# Fitting a nanobody to the helices of a TetR/AcrR family regulator

A single glutamate stood out on this TetR/AcrR family transcriptional regulator: in the starting model, nanobody side chains met it with hydrogen bonds, a salt bridge and close packing all at once.

Target sequence: MGVMMGGRRGDTREQIRRVALELFAEQGYEKTSLREIAERLGVTKAALYYHFKTKEDIIASLFEEVGERMDELVTWAKSQPMTREHRIEVLERYAEMMRGPAGDLMRFMSQNQQEVRDLKPGEDARARFRSLARVLADDRDPVVDQLRARLSIMSLHMSVFLTNDMDISDDQRHEAALEIAMELIDGSRSRAPGRRPAN

Starting nanobody: QVQLVESGGALVQPGGSLRLSCAASGRTSGIFSMRWYRQAPGKEREWVAYISWKIDLTLYEDSVKGRFTISRDDARNTVYLQMNSLKPEDTAVYYCAAKASRDGTLKRYWGQGTQVTVSS

The two are predicted to dock like this:
Amino acid sequence: MGVMMGGRRGDTREQIRRVALELFAEQGYEKTSLREIAERLGVTKAALYYHFKTKEDIIASLFEEVGERMDELVTWAKSQPMTREHRIEVLERYAEMMRGPAGDLMRFMSQNQQEVRDLKPGEDARARFRSLARVLADDRDPVVDQLRARLSIMSLHMSVFLTNDMDISDDQRHEAALEIAMELIDGSRSRAPGRRPAN
Amino acid sequence: QVQLVESGGALVQPGGSLRLSCAASGRTSGIFSMRWYRQAPGKEREWVAYISWKIDLTLYEDSVKGRFTISRDDARNTVYLQMNSLKPEDTAVYYCAAKASRDGTLKRYWGQGTQVTVSS
């Protein structure tokens, strides 16, 4: 088991985060200890402490990585006029982000909402969600459009929680969530020609 | 990784029709969506039409809705833009673009463009 410390995958820190998320999902965040994470990974407690002092530090590092990607998305989204096509592209980028570590983090947040609500990294994540939603529709827009934006984004990252009792693949979930998000953001959607706006 | 080749641009009279094609090659399994854009002389490039590779969804810019139809042929990895009732203001270089996943990030790939000229 000692050779696992020499892995190439960047590597011990990433492995610690992966195992921590697995244990958090299995038994809950509050009930998981750094010792249990070290045991599951097959490393000493000291080796784990070299990288992370607390389980909050483990989650904070993952929030930081995802937060940087979110900040990039928001900055890019603000840099262009908010046209219909631009809204579509924002949702596409967010949907793809949810297929990776950001999706895993959203799953963690959804499963540990009470514990995460008061943690600084959880507050930052919620603030970033609101920032993205306000780029799509801000407080000068009609309330229905503001709600469409929020629900659209939520459908992309809440889908894993909402479907945990369903027998579907990850691809089925992602595709269904994307379809719903697109319908919500495009309030005059039509799958066939001829759907006209009011006037 | 994704190469796009447009074809079908031509000179056409007002009221005429034209079909553009965009053939995709390379790593096409990662394609998320494809789009048509156009750029008229002296103007910024603008989005025209969208087709999803993930779900059954097509979208159009308002000025072309009802006149243009985007479609795809999965067997040929090709996207089409059928343009009817063409107007002089449709004159532009038309670009095909793909959004495709590479290393967990969506990247945009552009074709070289095809000229459409609507003139009497």
């Amino acid at each position: 088991m000692g050779v696992m410390m020499g892995g190439r995958r960047g590597d011990t820190r990433e492995q610690i985060r992966r195992v921590a998320l697995e244990l958090f999902a299995e038994q809950g965040y509050e009930k998981t200890s750094l010792r249990e994470i070290a045991e599951r990974l097959g490393v000493t407690k000291a080796a784990l402490y070299y990288h992370f002092k607390t389980k909050e530090d483990i989650i904070a590092s993952l929030f930081e990585e995802v937060g940087e990607r979110m900040d990039e998305l928001v900055t890019w989204a603000k840099s262009q006029p908010m046209t219909r096509e631009h809204r579509i592209e924002v949702l596409e980028r967010y949907a793809e982000m949810m297929r990776g570590p950001a999706g895993d983090l959203m799953r963690f947040m959804s499963q540990n909402q009470q514990e995460v609500r008061d943690l600084k990294p959880g507050e930052d994540a919620r603030a970033r969600f609101r920032s993205l939603a306000r780029v799509l529709a801000d407080d000068r827009d009609p309330v229905v459009d503001q709600l469409r934006a929020r629900l659209s984004i939520m459908s992309l990252h809440m889908s894993v929680f909402l479907t945990n009792d369903m027998d579907i693949s990850d691809d089925q979930r992602h595709e269904a969530a994307l379809e719903i998000a697109m319908e919500l953001i495009d309030g005059s959607r039509s799958r066939a020609p001829g759907r006209r706006p009011a006037n | 990784q994704v190469q796009l080749v447009e074809s079908g641009g031509a000179l056409v009279q007002p009221g005429g029709s034209l079909r553009l094609s965009c053939a995709a090659s390379g790593r096409t399994s990662g394609i998320f969506s494809m789009r048509w854009y156009r750029q008229a002389p002296g103007k910024e490039r603008e989005w025209v039409a969208y087709i999803s590779w993930k779900i059954d969804l097509t979208l159009y810019e308002d000025s072309v809705k009802g006149r243009f139809t985007i479609s795809r042929d999965d067997a040929r990895n090709t996207v089409y833009l059928q343009m009817n009732s063409l107007k002089p203001e449709d004159t532009a270089v038309y670009y095909c673009a793909a959004k495709a996943s590479r290393d967990g990030t969506l990247k945009r790939y552009w074709g070289q463009g095809t000229q459409v000229t609507v003139s009497s």

All structures and outcomes here were computed, not measured. Numbering runs sequentially along each chain and follows no antibody scheme.

That glutamate was the target's Glu92, set in an acidic helical surface that the binder approached with its framework and its three binding loops, CDR1 to CDR3. Every substitution was made in the binder, on the best design so far, called the baseline. Substitutions were carried forward only when a variant beat that baseline.

## 1. Asp56 to Gln and Thr105 to Ser

Asp56 in CDR2 had no steady target contact, while Thr105 in CDR3 grazed the target's Arg69 and Glu96. The variant's predicted interface was far worse than the baseline's. No reliable pose emerged, and such faint original contacts did not explain the loss.

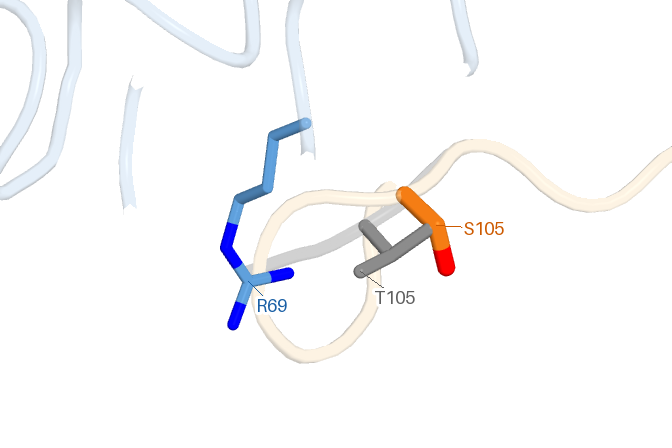
Thr105 to Ser beside target Arg69, with the old side chain gray, the new one orange and target residues blue. Each close-up shows one of several predicted models, with close polar atoms joined by dashes; some don't hold up in repeat predictions, and the text doesn't count them.

## 2. Ile55 to Leu and Gly104 to Asp

Ile55 in CDR2 rested against the target's Glu175, Leu178 and Glu179, and Gly104 in CDR3 brushed its Glu96. With both substitutions in place, predicted binding fell sharply. The complex could not be modelled with confidence. Aspartate may have repelled Glu96, or leucine's different branching may have fitted poorly.

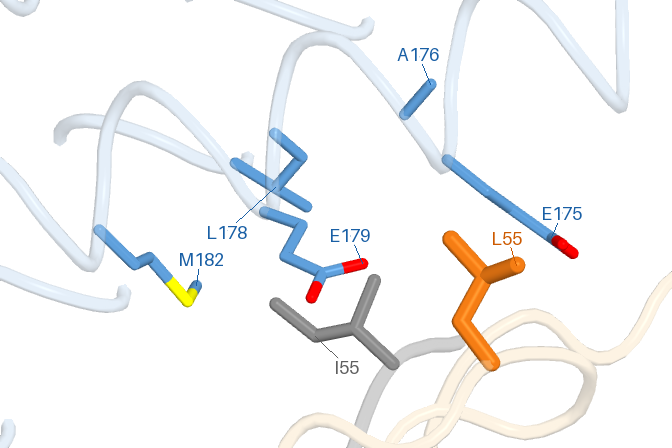
Ile55 to Leu among target Glu175, Leu178, Glu179 and Met182.

## 3. Ser33 to Asn and Arg108 to Gly

Ser33 in CDR1 hydrogen-bonded to target Glu92, and Arg108 in CDR3 formed a salt bridge with target Glu89. Together, the substitutions were predicted to destabilize the complex. The new geometry was uncertain, but glycine cannot make a salt bridge, and the longer asparagine may have missed serine's hydrogen bond.

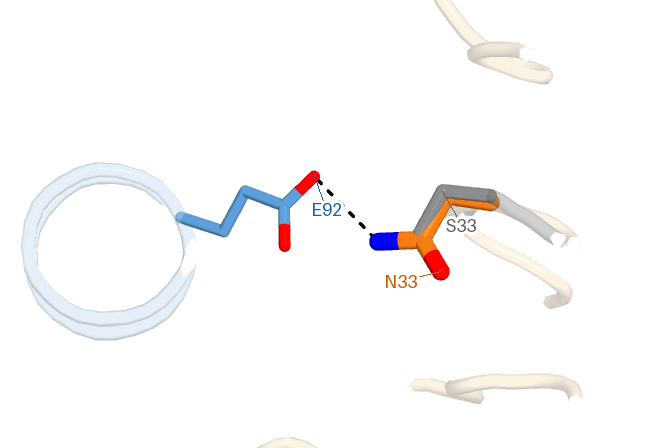
Ser33 to Asn next to target Glu92.

## 4. Leu106 to Arg

Leu106 in CDR3 lay against the target's Glu92 and Glu96. This variant's affinity was estimated to be far lower than the baseline's, with no dependable pose. Arginine might seem a natural partner for glutamates, but their side chains also have nonpolar stems, and leucine probably suited the space beside them better.

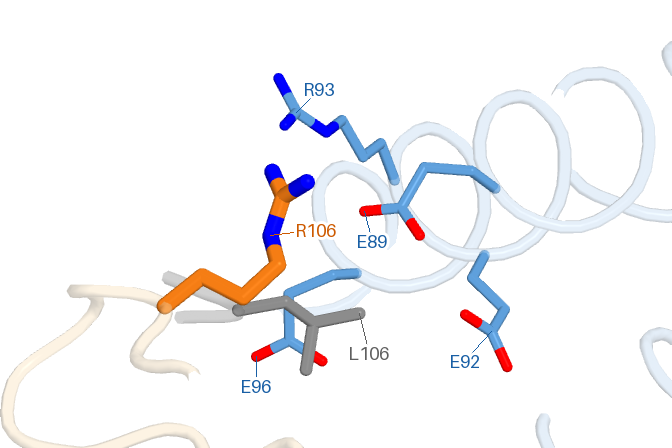
Leu106 to Arg with target Glu89, Glu92, Arg93 and Glu96.

## 5. Leu59 to Phe and Leu106 to Val

Leu59 in CDR2 touched the target's Arg84 and Ile88, while Leu106 sat on its Glu92 and Glu96. With these substitutions installed, the nanobody was expected to be a much inferior binder. Its placement was unresolved. Phenylalanine may have crowded one patch, or the shorter valine may have left a gap at the other.

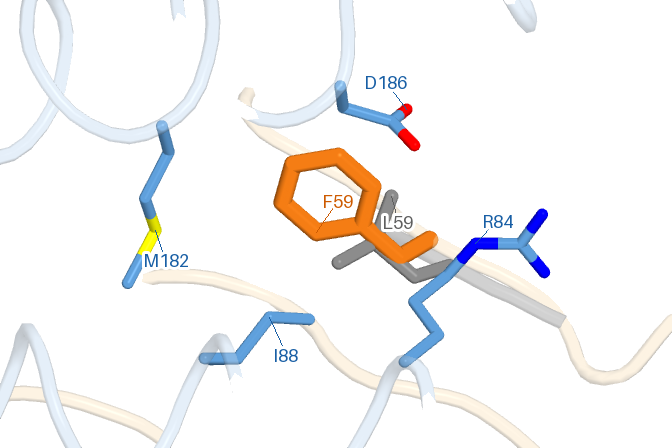
Leu59 to Phe near target Arg84, Ile88 and Met182.

## 6. Leu57 to Val

Leu57 in CDR2 made a hydrophobic contact with target Met182. The computed interface with valine was worse than the baseline's. There was no trustworthy structure to inspect, but valine is shorter and branches nearer the backbone, so it may have met the methionine less snugly.

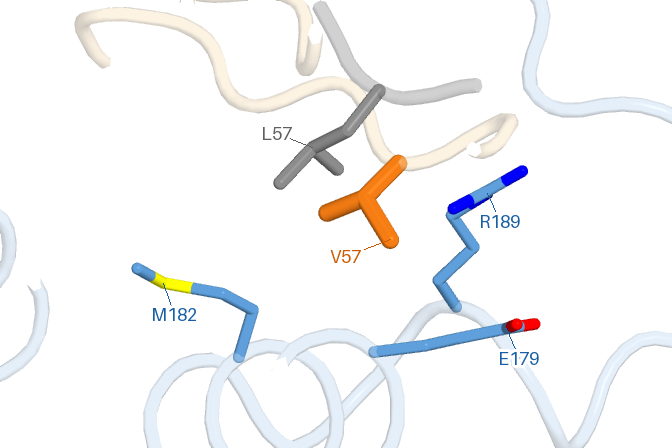
Leu57 to Val beside target Glu179, Met182 and Arg189.

## 7. Ile55 to His and Leu57 to Met

These CDR2 residues shared one target helix, Ile55 covering its Glu175, Leu178 and Glu179, and Leu57 its Met182. With both replaced, modelled binding fell, and the pose was in doubt. A polar ring and a flexible chain may have been poor stand-ins for branched hydrocarbons, though their effects could not be separated.

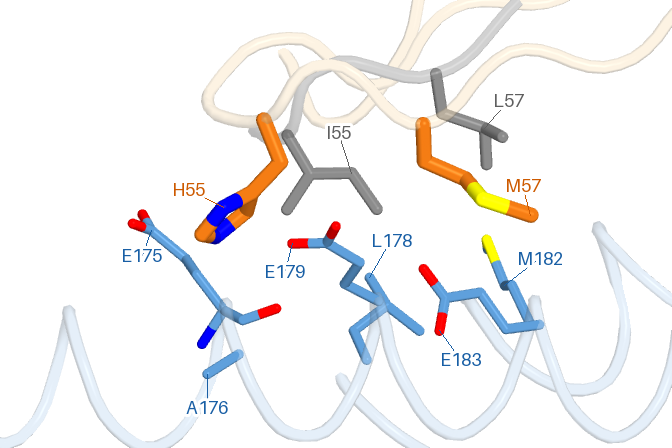
Ile55 to His and Leu57 to Met along target Glu175, Leu178, Glu179 and Met182.

## 8. Asp56 to Ala and Leu106 to Asn

Asp56 lacked a lasting partner on the target, whereas Leu106 leaned on target Glu92 and Glu96. The pair was predicted to destabilize the complex severely, leaving no credible pose. Losing leucine's nonpolar bulk would fit variants 4 and 5, although alanine could have contributed. The starting design remained the baseline.

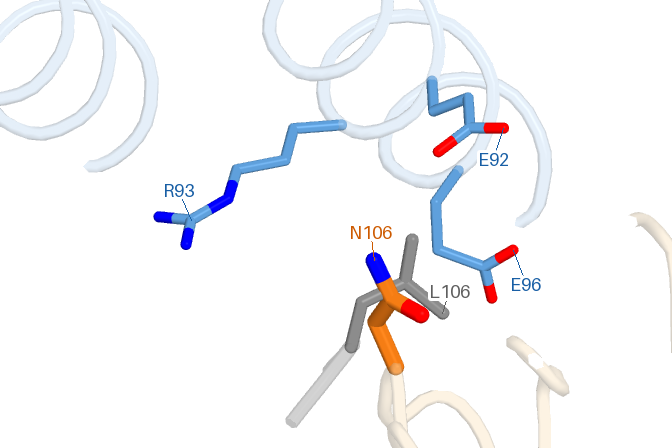
Leu106 to Asn with target Glu92, Arg93 and Glu96.

## 9. Asp56 to Pro and Thr58 to Ser

Neither of these CDR2 residues held a steady contact with the target. The variant's affinity was estimated to be far higher than the baseline's, and both substitutions were carried forward.

Pro56 only skimmed target Glu179, and Ser58 still had no consistent partner. Elsewhere, the binder's Lys99 gained packing against target Glu89. These small changes hardly explained so large a gain. Proline restricts the backbone and may have held CDR2 in a useful shape, but Ser58 could also have mattered. Removing the negative charge had not been enough in variants 1 and 8, each of which carried another substitution.

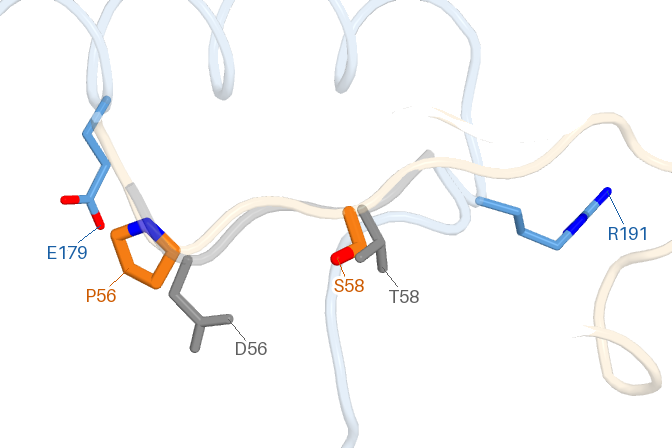
Asp56 to Pro and Thr58 to Ser with target Glu179 and Arg191.

## 10. Ile55 to Arg and Leu106 to Tyr

In the new baseline, Ile55 reached target Met182 as well as Glu175, Leu178 and Glu179, while Leu106 still met target Glu92 and Glu96. The predicted interface was far worse than the baseline's. No convincing arrangement was found, perhaps because one or both larger, more polar side chains did not fit.

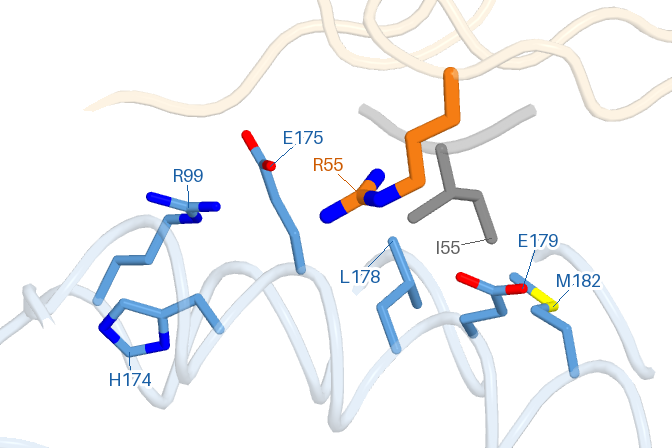
Ile55 to Arg, laid onto the earlier design's pose, near target Glu175, Leu178, Glu179 and Met182.

## 11. Tyr50 to Val

Tyr50 in CDR2 pressed against the target's Ile88 and Glu92 and also hydrogen-bonded to that glutamate. With valine in place, predicted binding fell steeply. Its contacts could not be assigned, but valine has neither the broad ring nor the hydroxyl, so it probably gave up both roles.

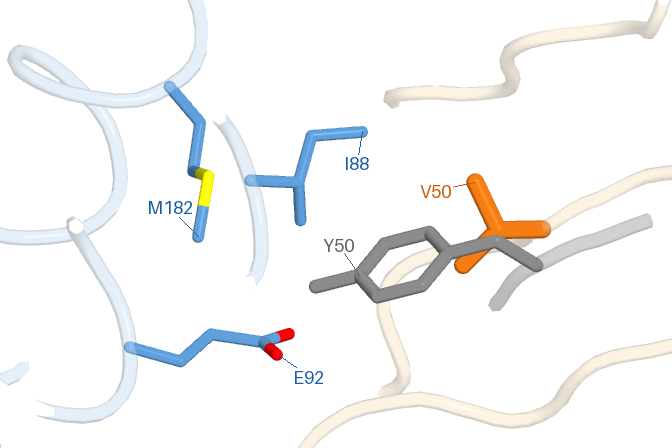
Tyr50 to Val facing target Ile88, Glu92 and Met182.

## 12. Lys54 to His

Lys54 in CDR2 lay on target Leu178, with its positive charge close to that of target Arg99. Histidine was computed to destabilize the complex greatly, and the binder had no settled position. A mostly neutral ring should ease the repulsion, but it may have lacked the flexible stem that suited Leu178.

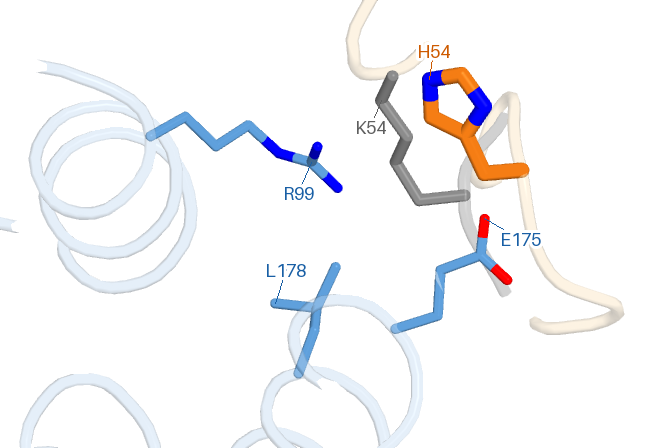
Lys54 to His, laid onto the earlier design's pose, with target Arg99, Glu175 and Leu178.

## 13. Leu57 to Ile

Leu57 still rested on target Met182. The isoleucine variant's affinity was estimated to be far lower than the baseline's.

Ile57 touched target Glu179 and Met182, and the binder's Pro56 also settled against Glu179. However, binder Lys54 left target Leu178 and Arg99, and binder Lys99 lost its packing on target Glu89. Branching near the backbone, shared with valine in variant 6, may have shifted the binder. New local contacts can come at a cost elsewhere.

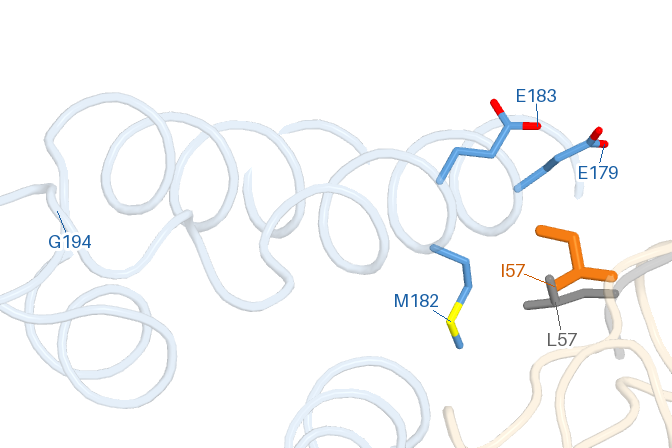
Leu57 to Ile beside target Glu179, Met182 and Glu183.

## 14. Phe32 to Arg and Ser33 to Asn

In CDR1, Phe32 spanned the target's Glu92 and Leu178, and Ser33 hydrogen-bonded to the same glutamate. With both substitutions installed, the nanobody was predicted to be a far poorer binder, with no clear binding mode. Losing a ring that bridged two helices was a plausible cause, but Asn33 had also appeared in the unfavorable variant 3.

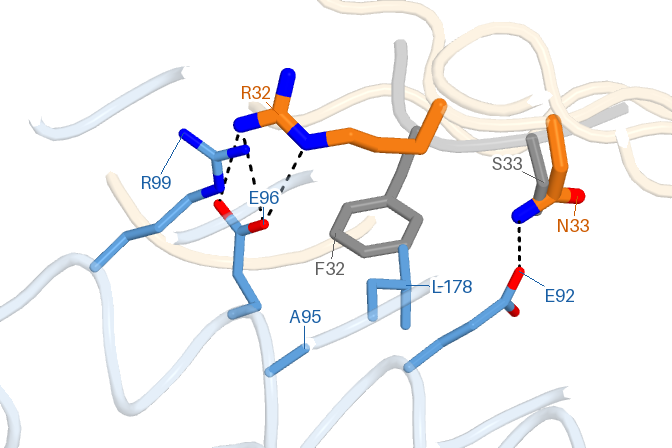
Phe32 to Arg and Ser33 to Asn among target Glu92, Glu96, Arg99 and Leu178.

## 15. Lys54 to Ala

Lys54 contacted target Leu178 while sitting near the like-charged target Arg99. The modelled interface with alanine was far worse than the baseline's, and the pose was unreliable. As with histidine, removing the charge was not sufficient, which suggested that the side chain's reach toward Leu178 mattered.

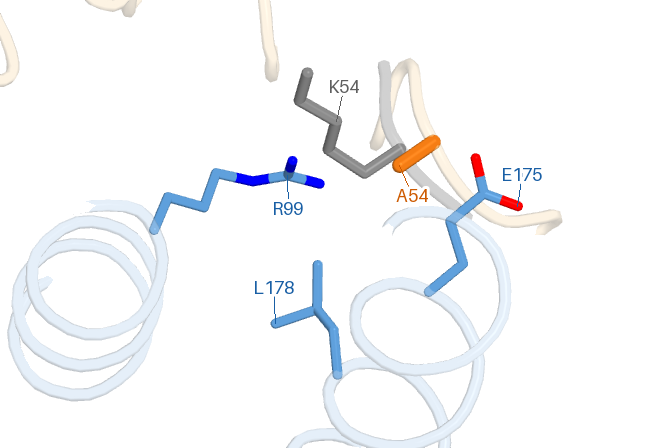
Lys54 to Ala with target Arg99, Glu175 and Leu178.

## 16. Gly104 to Tyr

Gly104 made only glancing contact with the target's Arg69 and Glu96. With tyrosine in place, predicted binding rose, and this variant became the baseline.

Tyr104 lay across the target's Arg99, Gly100 and Pro101, where a short turn links helices, and the binder's Ser101 gained packing on target Glu96. The ring probably helped by covering surface that glycine could not reach. The small, charged aspartate of variant 2 would have offered little such coverage.

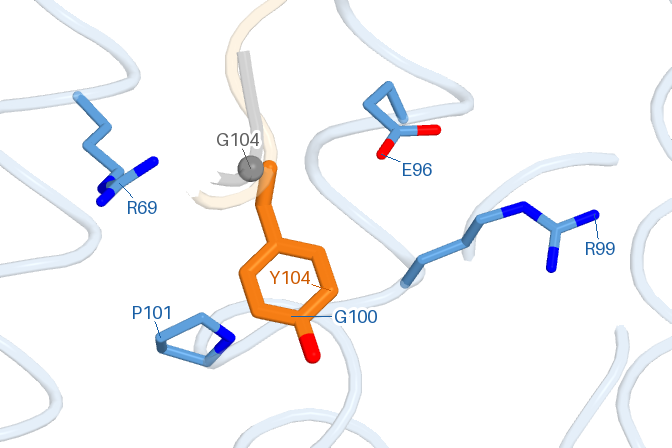
Gly104 to Tyr with target Arg69, Glu96, Arg99, Gly100 and Pro101.

## 17. Ile55 to Trp

Ile55 nestled among the target's Glu175, Leu178, Glu179 and Met182. Tryptophan was predicted to destabilize the complex strongly and yielded no dependable structure. Its double ring was probably too bulky. This was the only variant to change position 55 alone, and it agreed with the paired leucine, histidine and arginine results in suggesting a close fit to isoleucine.

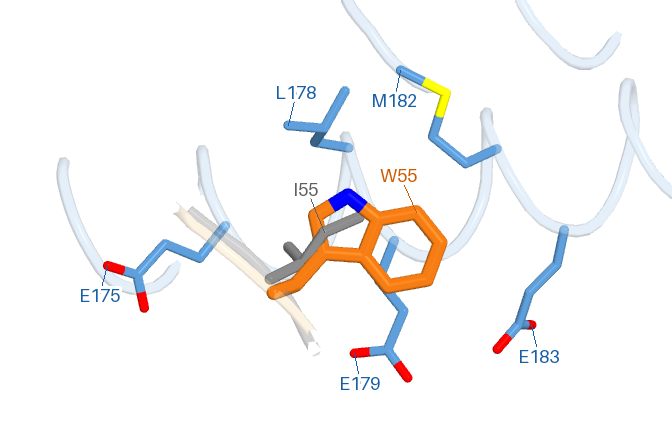
Ile55 to Trp against target Glu175, Leu178, Glu179 and Met182.

## 18. Lys54 to Glu and Lys99 to Leu

Lys54 lay on target Leu178 near target Arg99. The binder's Lys99, in CDR3, packed against target Glu89 and formed a salt bridge with it, but also sat close to target Arg93. The variant's affinity was estimated to be higher than the baseline's, and both substitutions were kept.

Glu54 retained the Leu178 contact and hydrogen-bonded to target His174, while Leu99 rested on target Glu89 and Glu92. The binder's Phe32 also reached His174, and its Leu106 gained a backbone hydrogen bond with target Arg93. Each substitution removed a positive charge near an arginine while preserving packing, which may have outweighed the lost salt bridge. Neither was tested alone, so the credit belonged to the pair.

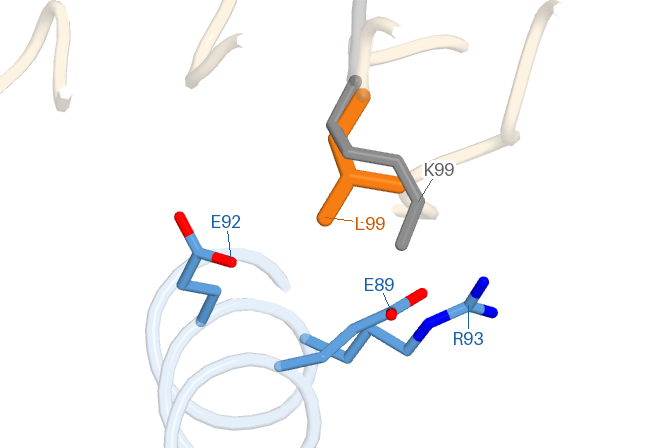
Lys99 to Leu beside target Glu89, Glu92 and Arg93.

## What this target wants from a binder

The best design overall was variant 18, which carried Glu54, Pro56, Ser58, Leu99 and Tyr104. Its interface was modelled with confidence, and it was predicted to bind far better than the start.

Final nanobody: QVQLVESGGALVQPGGSLRLSCAASGRTSGIFSMRWYRQAPGKEREWVAYISWEIPLSLYEDSVKGRFTISRDDARNTVYLQMNSLKPEDTAVYYCAALASRDYTLKRYWGQGTQVTVSS

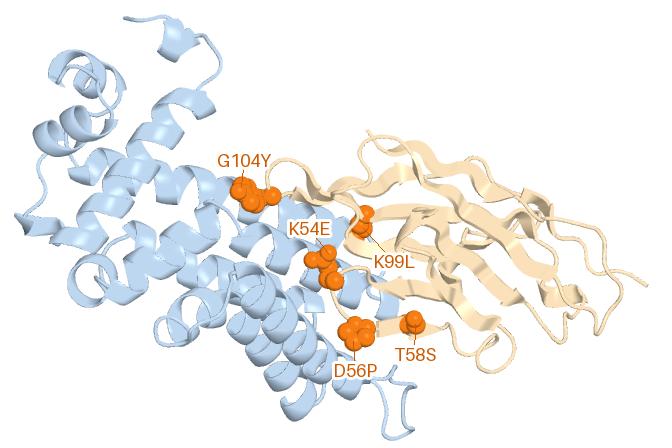
The whole final complex, with the target pale blue, the binder pale orange and side chains that differ from the start as orange spheres.

The predictions favored well-placed polar partners for the central glutamates. The binder's Ser33 and Tyr50 hydrogen-bonded to target Glu92, its Arg35 paired with target Glu85 and Glu92, and its Arg108 with target Glu85 and Glu89. Framework Tyr37 and Trp47 also met Glu85, though they and Arg35 were never varied.

Around that core, the models preferred closely fitted nonpolar side chains on the binder: aromatic Phe32, isoleucine at 55, and leucines at 57, 59 and 106. They also favored tyrosine at 104 over the target's turn, Pro56 together with Ser58, and Glu54 together with Leu99 in place of lysines near target arginines.

The predictions argued against shrinking binder positions 50 or 54, putting a bulky ring at 55, or moving the branch point at 57. Positive charge was no shortcut on this acidic surface, as arginine at 106 showed: the favored designs kept their packing and matched each charge to its immediate neighbors.